Interviewer: The target is a bacterial stress-response A/B barrel domain-containing protein: MVRHVVMWRLKEDAGGKGRKEYAAMLAGELEGLGGLIPGILSIQAGVDHGCPGEGFDLVLVSDFPDWDALEAYQLHPEHERVRALVAGAAASRAVVDYQIS

The starting nanobody, numbered sequentially along its chain, is: QVQLQESGGGSVQAGGSLRLSCVASGSTSSIESMDWYRQAPGKQRELVAGILSVGFTYYGDFVKGRFTISRDNAKNTVYLQMDSLKPEDTAVYYCAARIQLGKGNVRAYWGHGTQVTVSS

Modelled complex:
Amino acid sequence: MVRHVVMWRLKEDAGGKGRKEYAAMLAGELEGLGGLIPGILSIQAGVDHGCPGEGFDLVLVSDFPDWDALEAYQLHPEHERVRALVAGAAASRAVVDYQIS
Amino acid sequence: QVQLQESGGGSVQAGGSLRLSCVASGSTSSIESMDWYRQAPGKQRELVAGILSVGFTYYGDFVKGRFTISRDNAKNTVYLQMDSLKPEDTAVYYCAARIQLGKGNVRAYWGHGTQVTVSS
Repeated sequence: MVRHVVMWRLKEDAGGKGRKEYAAMLAGELEGLGGLIPGILSIQAGVDHGCPGEGFDLVLVSDFPDWDALEAYQLHPEHERVRALVAGAAASRAVVDYQIS
Repeated sequence: QVQLQESGGGSVQAGGSLRLSCVASGSTSSIESMDWYRQAPGKQRELVAGILSVGFTYYGDFVKGRFTISRDNAKNTVYLQMDSLKPEDTAVYYCAARIQLGKGNVRAYWGHGTQVTVSS
């Protein structure tokens, strides 16, 4: 089983909304992939609780059966849409992928 | 349920322009996003452009500013203005709408597609 973790720092003025509200909307889009892409074992997105300035704003934590399933997910057209949406809003991105069983 | 009807496809010479339309009908008040995808023969369907109900737009990487998505909420219609068309833009273009069902559950609805052919 493999875990895919992504964190984003969002742009200050994306979409004309506050960064927390915007992060919440993107979290919903990310979690929605669970209903659109087969083969995801679990998917959860979260909005940072802390104060802006030092940390990231949005996190994705997702689990896949193996590395091939993670690759198929990343190539899926529905993933492409959400990637494009988040990329338009993100100032920076960090990724960690690792085996957990 | 949501039904989607695309229109505006056709043939055009390279460098030309087309405007696609997608009209949504049925249970449209719950639509969270509307998008355009395209699929050429033997290729996977790929994102062209999309717009969220709150007005945020996003584009596939290949678009590079050549296409613009917009919407008319009064008519439940989204438009794709396609400029500087290239032969590699030849594909069937599909409209999609996504409805949030709660708890991160999302359902996608698809139109039947409209053919775009760009000749050199």

Designer: Every structure and effect here is a computed prediction, with no experimental confirmation.

Interviewer: Is the variant with S33T in CDR1 and L52K in CDR2 predicted to be a poorer binder than the starting design?

Designer: Yes, a poorer one. K52 keeps the leucine's packing against target M25 and L85 and adds a salt bridge to target E29, while T33, like the serine, only grazes the target. However, binder Y58 loses its hydrogen bond to target R81. That loss may outweigh the new charge pair, though neither mutation can be blamed individually.

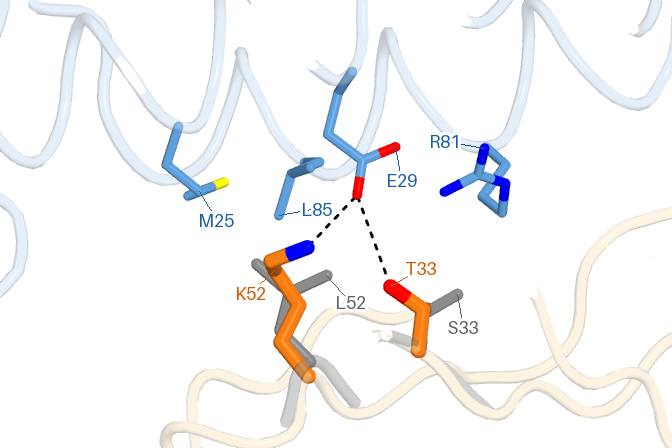
L52K and S33T near target M25, E29, R81 and L85, with old side chains gray, new ones orange and target residues blue. Here and below, any dashes link polar atoms that lie close in one sampled model; the description keeps to bonds found in a majority of the models.

Interviewer: Which direction does predicted binding move with L52H and R98I?

Designer: Sharply downward, and the model cannot place the binder reliably. L52 lay against target M25 and L85, and R98, in CDR3, formed a salt bridge with target E78. Histidine is more polar than leucine and isoleucine has no charge, so either could be responsible.

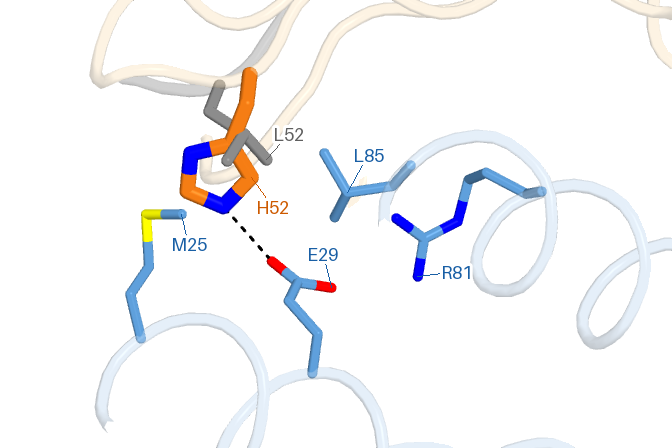
L52H with target M25, E29, R81 and L85.

Interviewer: Where does the variant with D35E and Y59W stand relative to the working design, still the starting sequence?

Designer: Far behind in predicted binding, with no dependable docking. D35, in CDR1, rested against target R81, while Y59, in CDR2, only brushed target A84. Both replacements are larger and might crowd the interface, but their effects cannot be separated.

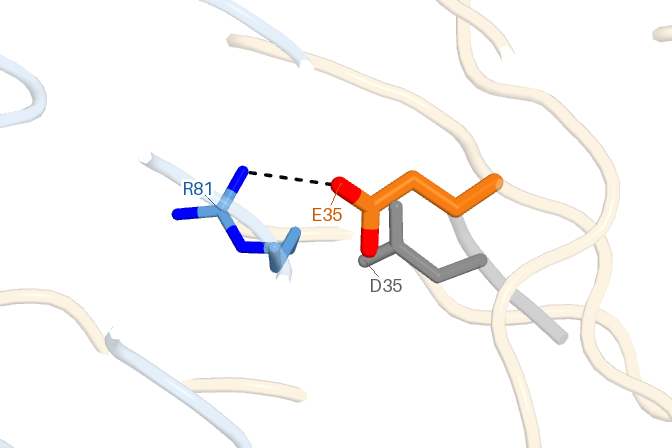
D35E beside target R81.

Interviewer: Do F56H and A108D together strengthen or weaken the modelled complex?

Designer: They weaken it. In CDR2, F56 packed against target Y22, L85 and G88. Histidine keeps the first two and hydrogen-bonds to Y22. In CDR3, A108 lightly touched target L36 and E78, whereas aspartate makes no lasting contact, perhaps because E78 repels it. Binder framework residues Y37 and Q44 also lose their backbone hydrogen bonds to target P77 and L75, so the disturbance seems to spread.

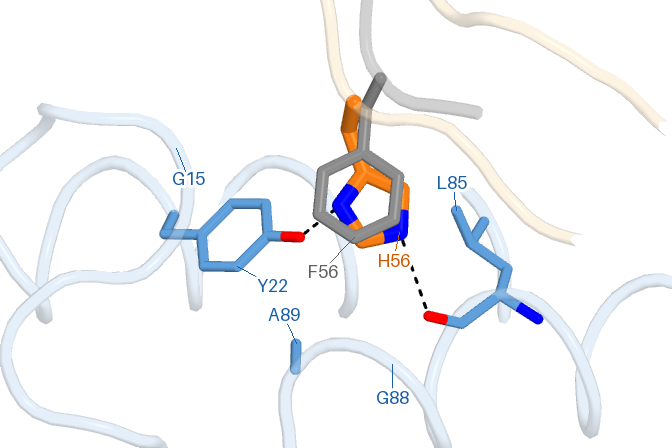
F56H with target Y22, L85 and G88.

Interviewer: Is the F56L version expected to bind better than the working design?

Designer: No, they're on par. Leucine stays against target Y22 but gives up the ring's contacts with L85 and G88. Since that costs nothing evident, the position apparently does not require an aromatic side chain. The working design keeps F56.

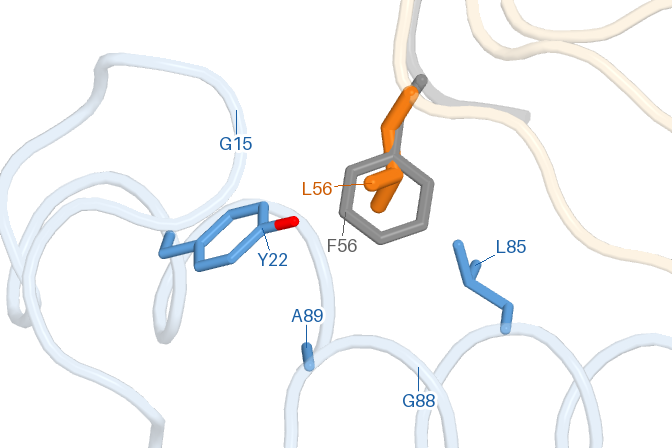
F56L with target Y22, L85 and G88.

Interviewer: Is V54I, in CDR2, a poorer binder in the predictions?

Designer: No, about equivalent. Valine packed against K17 in a target loop, and the slightly larger isoleucine just skims K17 and M25. This spot seems to tolerate either branched hydrophobic residue, and V54 stays.

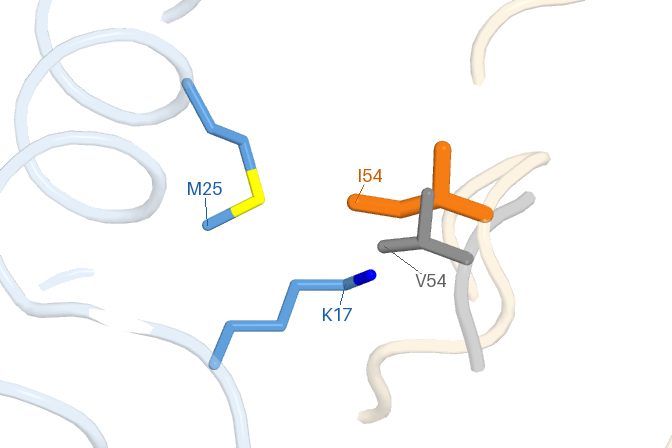
V54I near target K17 and M25.

Interviewer: Which way does computed binding go with Y58R and R98Y?

Designer: Steeply down, with no trustworthy pose. Y58, in CDR2, hydrogen-bonded to target R81 and lay along R81, A84 and L85. Arginine there would bring positive charge close to R81, while tyrosine at 98 cannot form the salt bridge to target E78. Either change could plausibly do the damage.

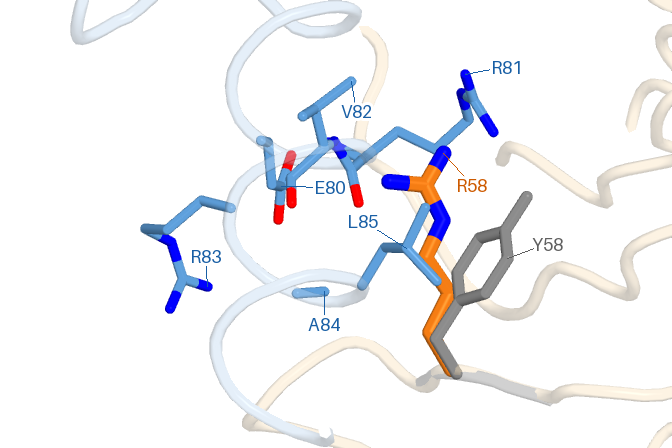
Y58R overlaid on the working design's pose, with target R81, A84 and L85.

Interviewer: Where do the predictions put the variant with F56I and G104T?

Designer: Ahead, so it becomes the working design. I56 keeps target Y22 and trades L85 and G88 for M25. In CDR3, G104 only grazed target E31 and G32, whereas T104 forms a backbone-to-backbone hydrogen bond with target G35. Threonine is less flexible than glycine and may steady the loop. Binder Q44 loses its packing against target P77, yet the pair comes out ahead, with the credit shared in unknown proportions.

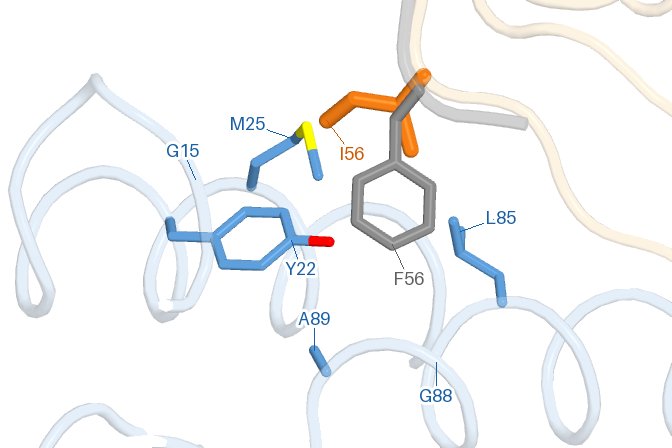
F56I with target Y22, M25, L85 and G88.

Interviewer: Does R98L strengthen or weaken the predicted complex?

Designer: It weakens it greatly, leaving the binder's placement uncertain. The arginine packed against target E78 and R81 and paired its charge with E78. Leucine offers a hydrophobic surface but no charge. As this mutation stands alone, it suggests the salt bridge is well worth having a positive charge near R81.

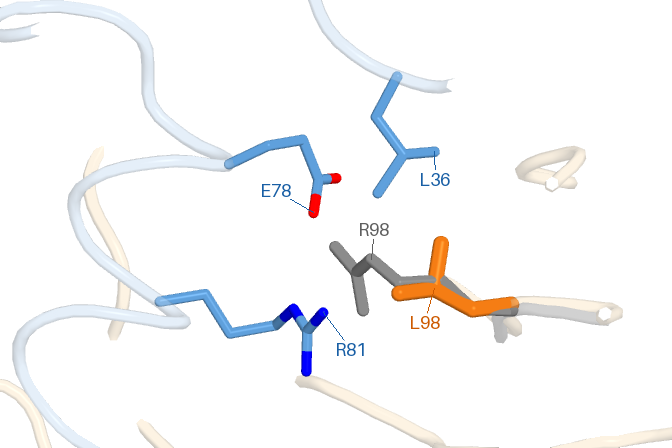
R98L with target L36, E78 and R81.

Interviewer: Is the D35N version predicted to be the better binder?

Designer: No, it's much poorer. Aspartate packed against target R81, but asparagine hardly reaches it, and binder Y58 loses its hydrogen bond to that arginine too. The two side chains are nearly the same size, so the negative charge is probably what helps hold R81 in place.

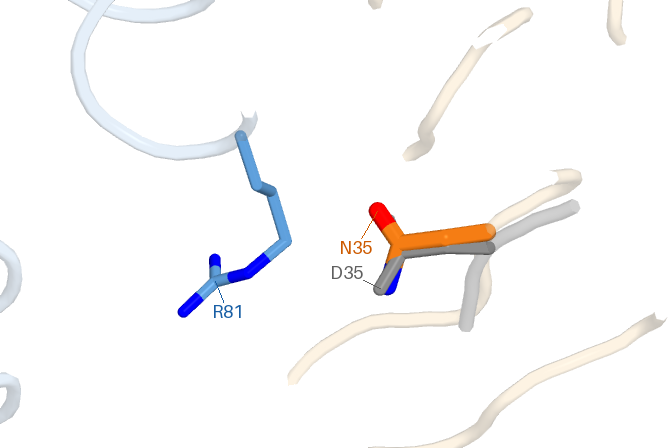
D35N beside target R81.

Interviewer: Is the variant with Q100R and K103S, both in CDR3, a poorer binder in the model?

Designer: No, a better one, and both mutations carry forward. Q100 had no stable contact, while R100 lies against target G28 and hydrogen-bonds to its backbone, which glycine leaves accessible. S103 gives up the lysine's salt bridge to target E31 and only brushes that helix. Elsewhere, binder Q44 regains target P77, binder D35 stops packing against target R81, and binder E32 approaches the like-charged target E29. The new backbone contact may tip the balance, but it is not isolated.

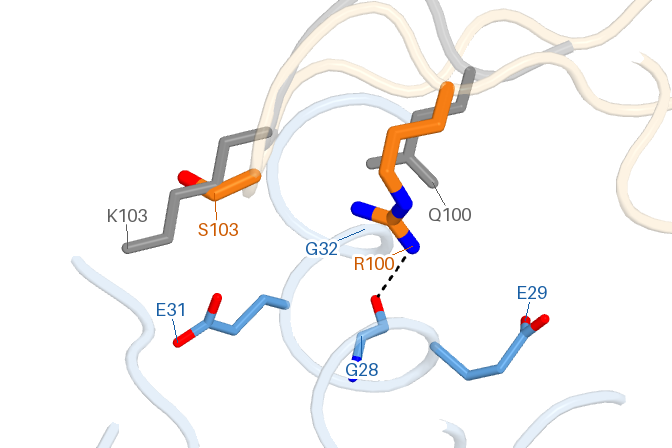
Q100R and K103S with target G28, E29, E31 and G32.

Interviewer: Which direction does expected binding take with S33L and T104I?

Designer: Far downward, with no reliable pose. S33 sat lightly against target R81, and T104 packed against target E31 while bonding to the backbone of target G35. Both mutations replace a small hydroxyl-bearing side chain with a larger hydrophobic one, which may suit these charged surroundings poorly. I cannot say which matters more.

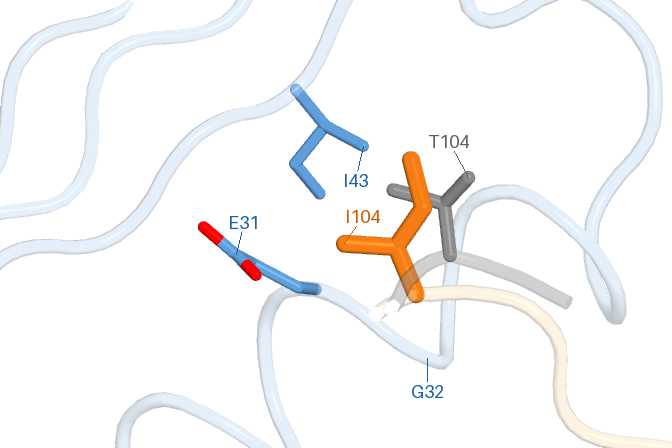
T104I overlaid on the working design's pose, with target E31, G32 and I43.

Interviewer: Where does A108V stand relative to the working design?

Designer: Ahead in predicted binding, and it is kept. Its own contacts hardly explain that: alanine grazed target L36 and E78, and valine grazes only L36. Elsewhere, binder S33 gains a hydrogen bond and binder D35 a salt bridge, both to target R81. Binder S103 gains a backbone hydrogen bond with target G32, although T104 no longer packs against target E31. Valine may act indirectly, by adjusting how CDR3 sits.

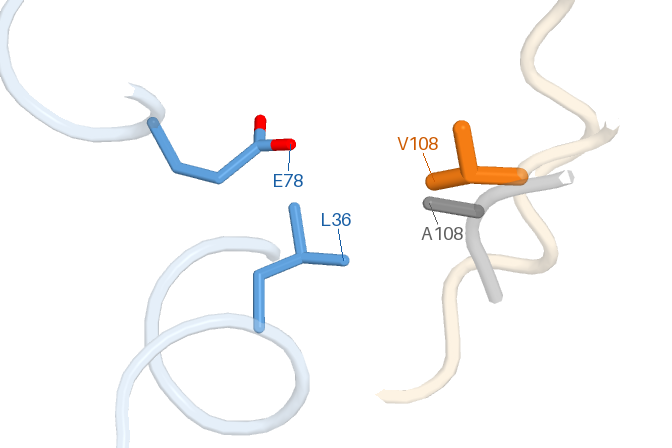
A108V near target L36 and E78.

Interviewer: Do V54P and R98G strengthen or weaken the computed complex?

Designer: They weaken it substantially. Position 54 shifts from target K17 to M25, and G98 has no side chain to reach target E78 or R81. The bonds from binder S33 and D35 to R81 disappear, as does the one from binder S103 to target G32. Losing R98 is a likely cause, given R98L, though proline could also distort CDR2.

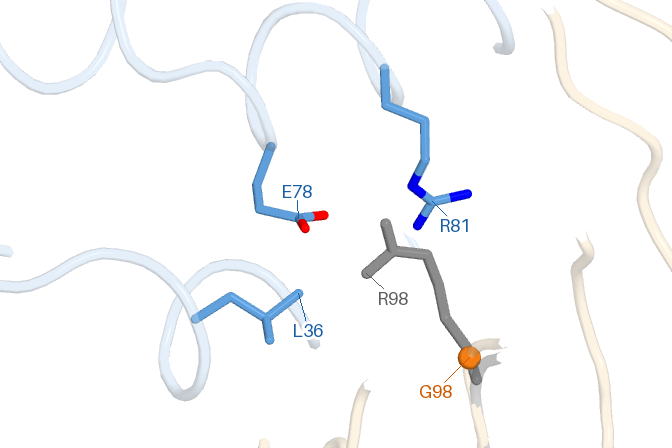
R98G with target L36, E78 and R81.

Interviewer: Is the version with Y58Q and V108A expected to bind better than the working design?

Designer: No, far worse. Glutamine hydrogen-bonds to the backbone of target R81 but loses the tyrosine's packing along R81, A84 and L85. A108 again brushes target L36 and E78. Binder S33 loses its bond to R81, and binder Y37 and Q44 come away from target P77. New packing by binder L52, R98 and T104 does not compensate. The missing ring probably matters, but this variant also undoes a favorable mutation.

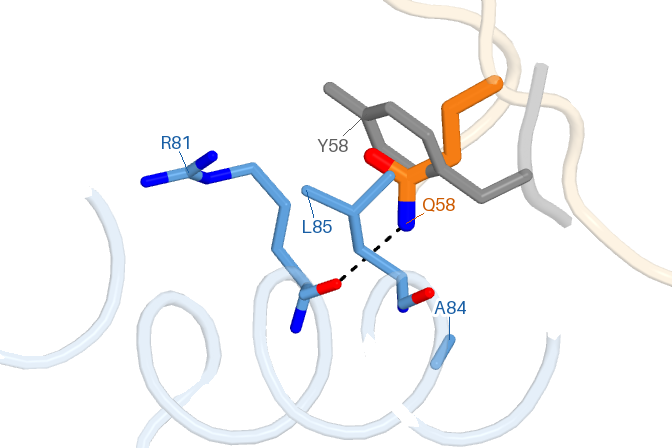
Y58Q with target R81, A84 and L85.

Interviewer: Is S33W predicted to be a poorer binder?

Designer: Yes, much poorer, and the model finds no convincing pose. Serine hydrogen-bonded to target R81, and tryptophan removes that hydroxyl while adding considerable bulk. Space is probably tight here, which also fits the variants carrying threonine or leucine, although each of those had another mutation.

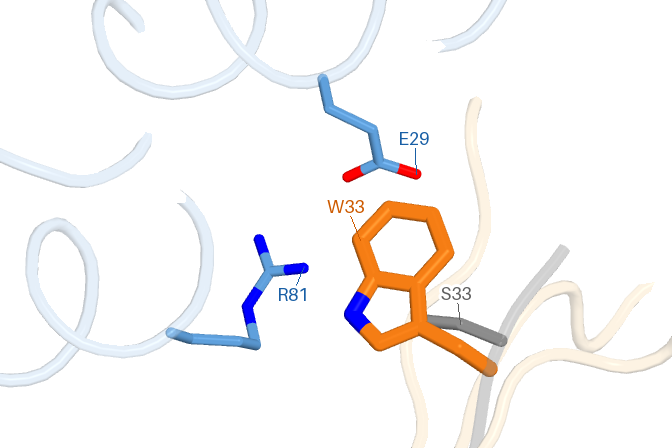
S33W near target E29 and R81.

Interviewer: Which design comes out best overall?

Designer: The one carrying F56I, Q100R, K103S, T104 in place of glycine, and A108V. Its modelled interface is confident, and it is predicted to bind far better than the start. Its sequence is: QVQLQESGGGSVQAGGSLRLSCVASGSTSSIESMDWYRQAPGKQRELVAGILSVGITYYGDFVKGRFTISRDNAKNTVYLQMDSLKPEDTAVYYCAARIRLGSTNVRVYWGHGTQVTVSS

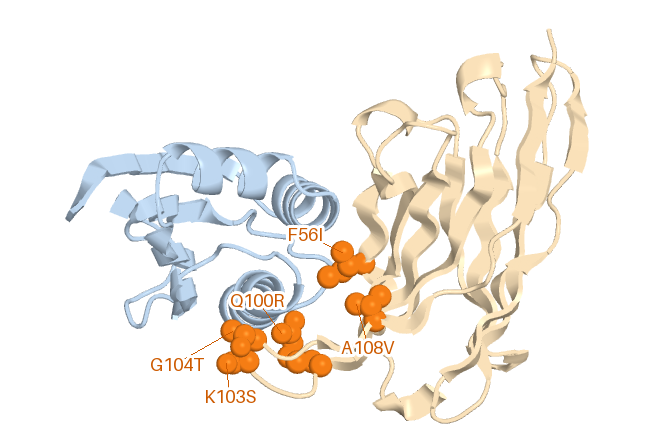
The whole final complex, with the target pale blue, the binder pale orange and side chains that differ from the start as orange spheres.

Interviewer: What does this target want from a binder?

Designer: The predictions favor close attention to target R81, with a small hydrogen-bonding serine at binder position 33, a negatively charged aspartate at 35 and a tyrosine at 58 that also covers target A84 and L85. Next to these, they favor arginine at 98, paired with target E78.

Hydrophobic side chains at binder 52 and 56 suit target Y22, M25 and L85, and 56 need not be aromatic. In CDR3, the favored combination has R100, S103 and T104 bonding to the backbone at target G28, G32 and G35, with V106 against target L36 and valine at 108. The binder's framework contributes too, with Y37, Q44 and L47 along target P77 to R81 and D61 paired with target R83, though none of these is mutated here.

The predictions argue most clearly against bulk at 33, neutralizing 35 and replacing R98, and more tentatively against losing the ring at 58. A new salt bridge or hydrogen bond is no guarantee of a gain when established contacts elsewhere give way.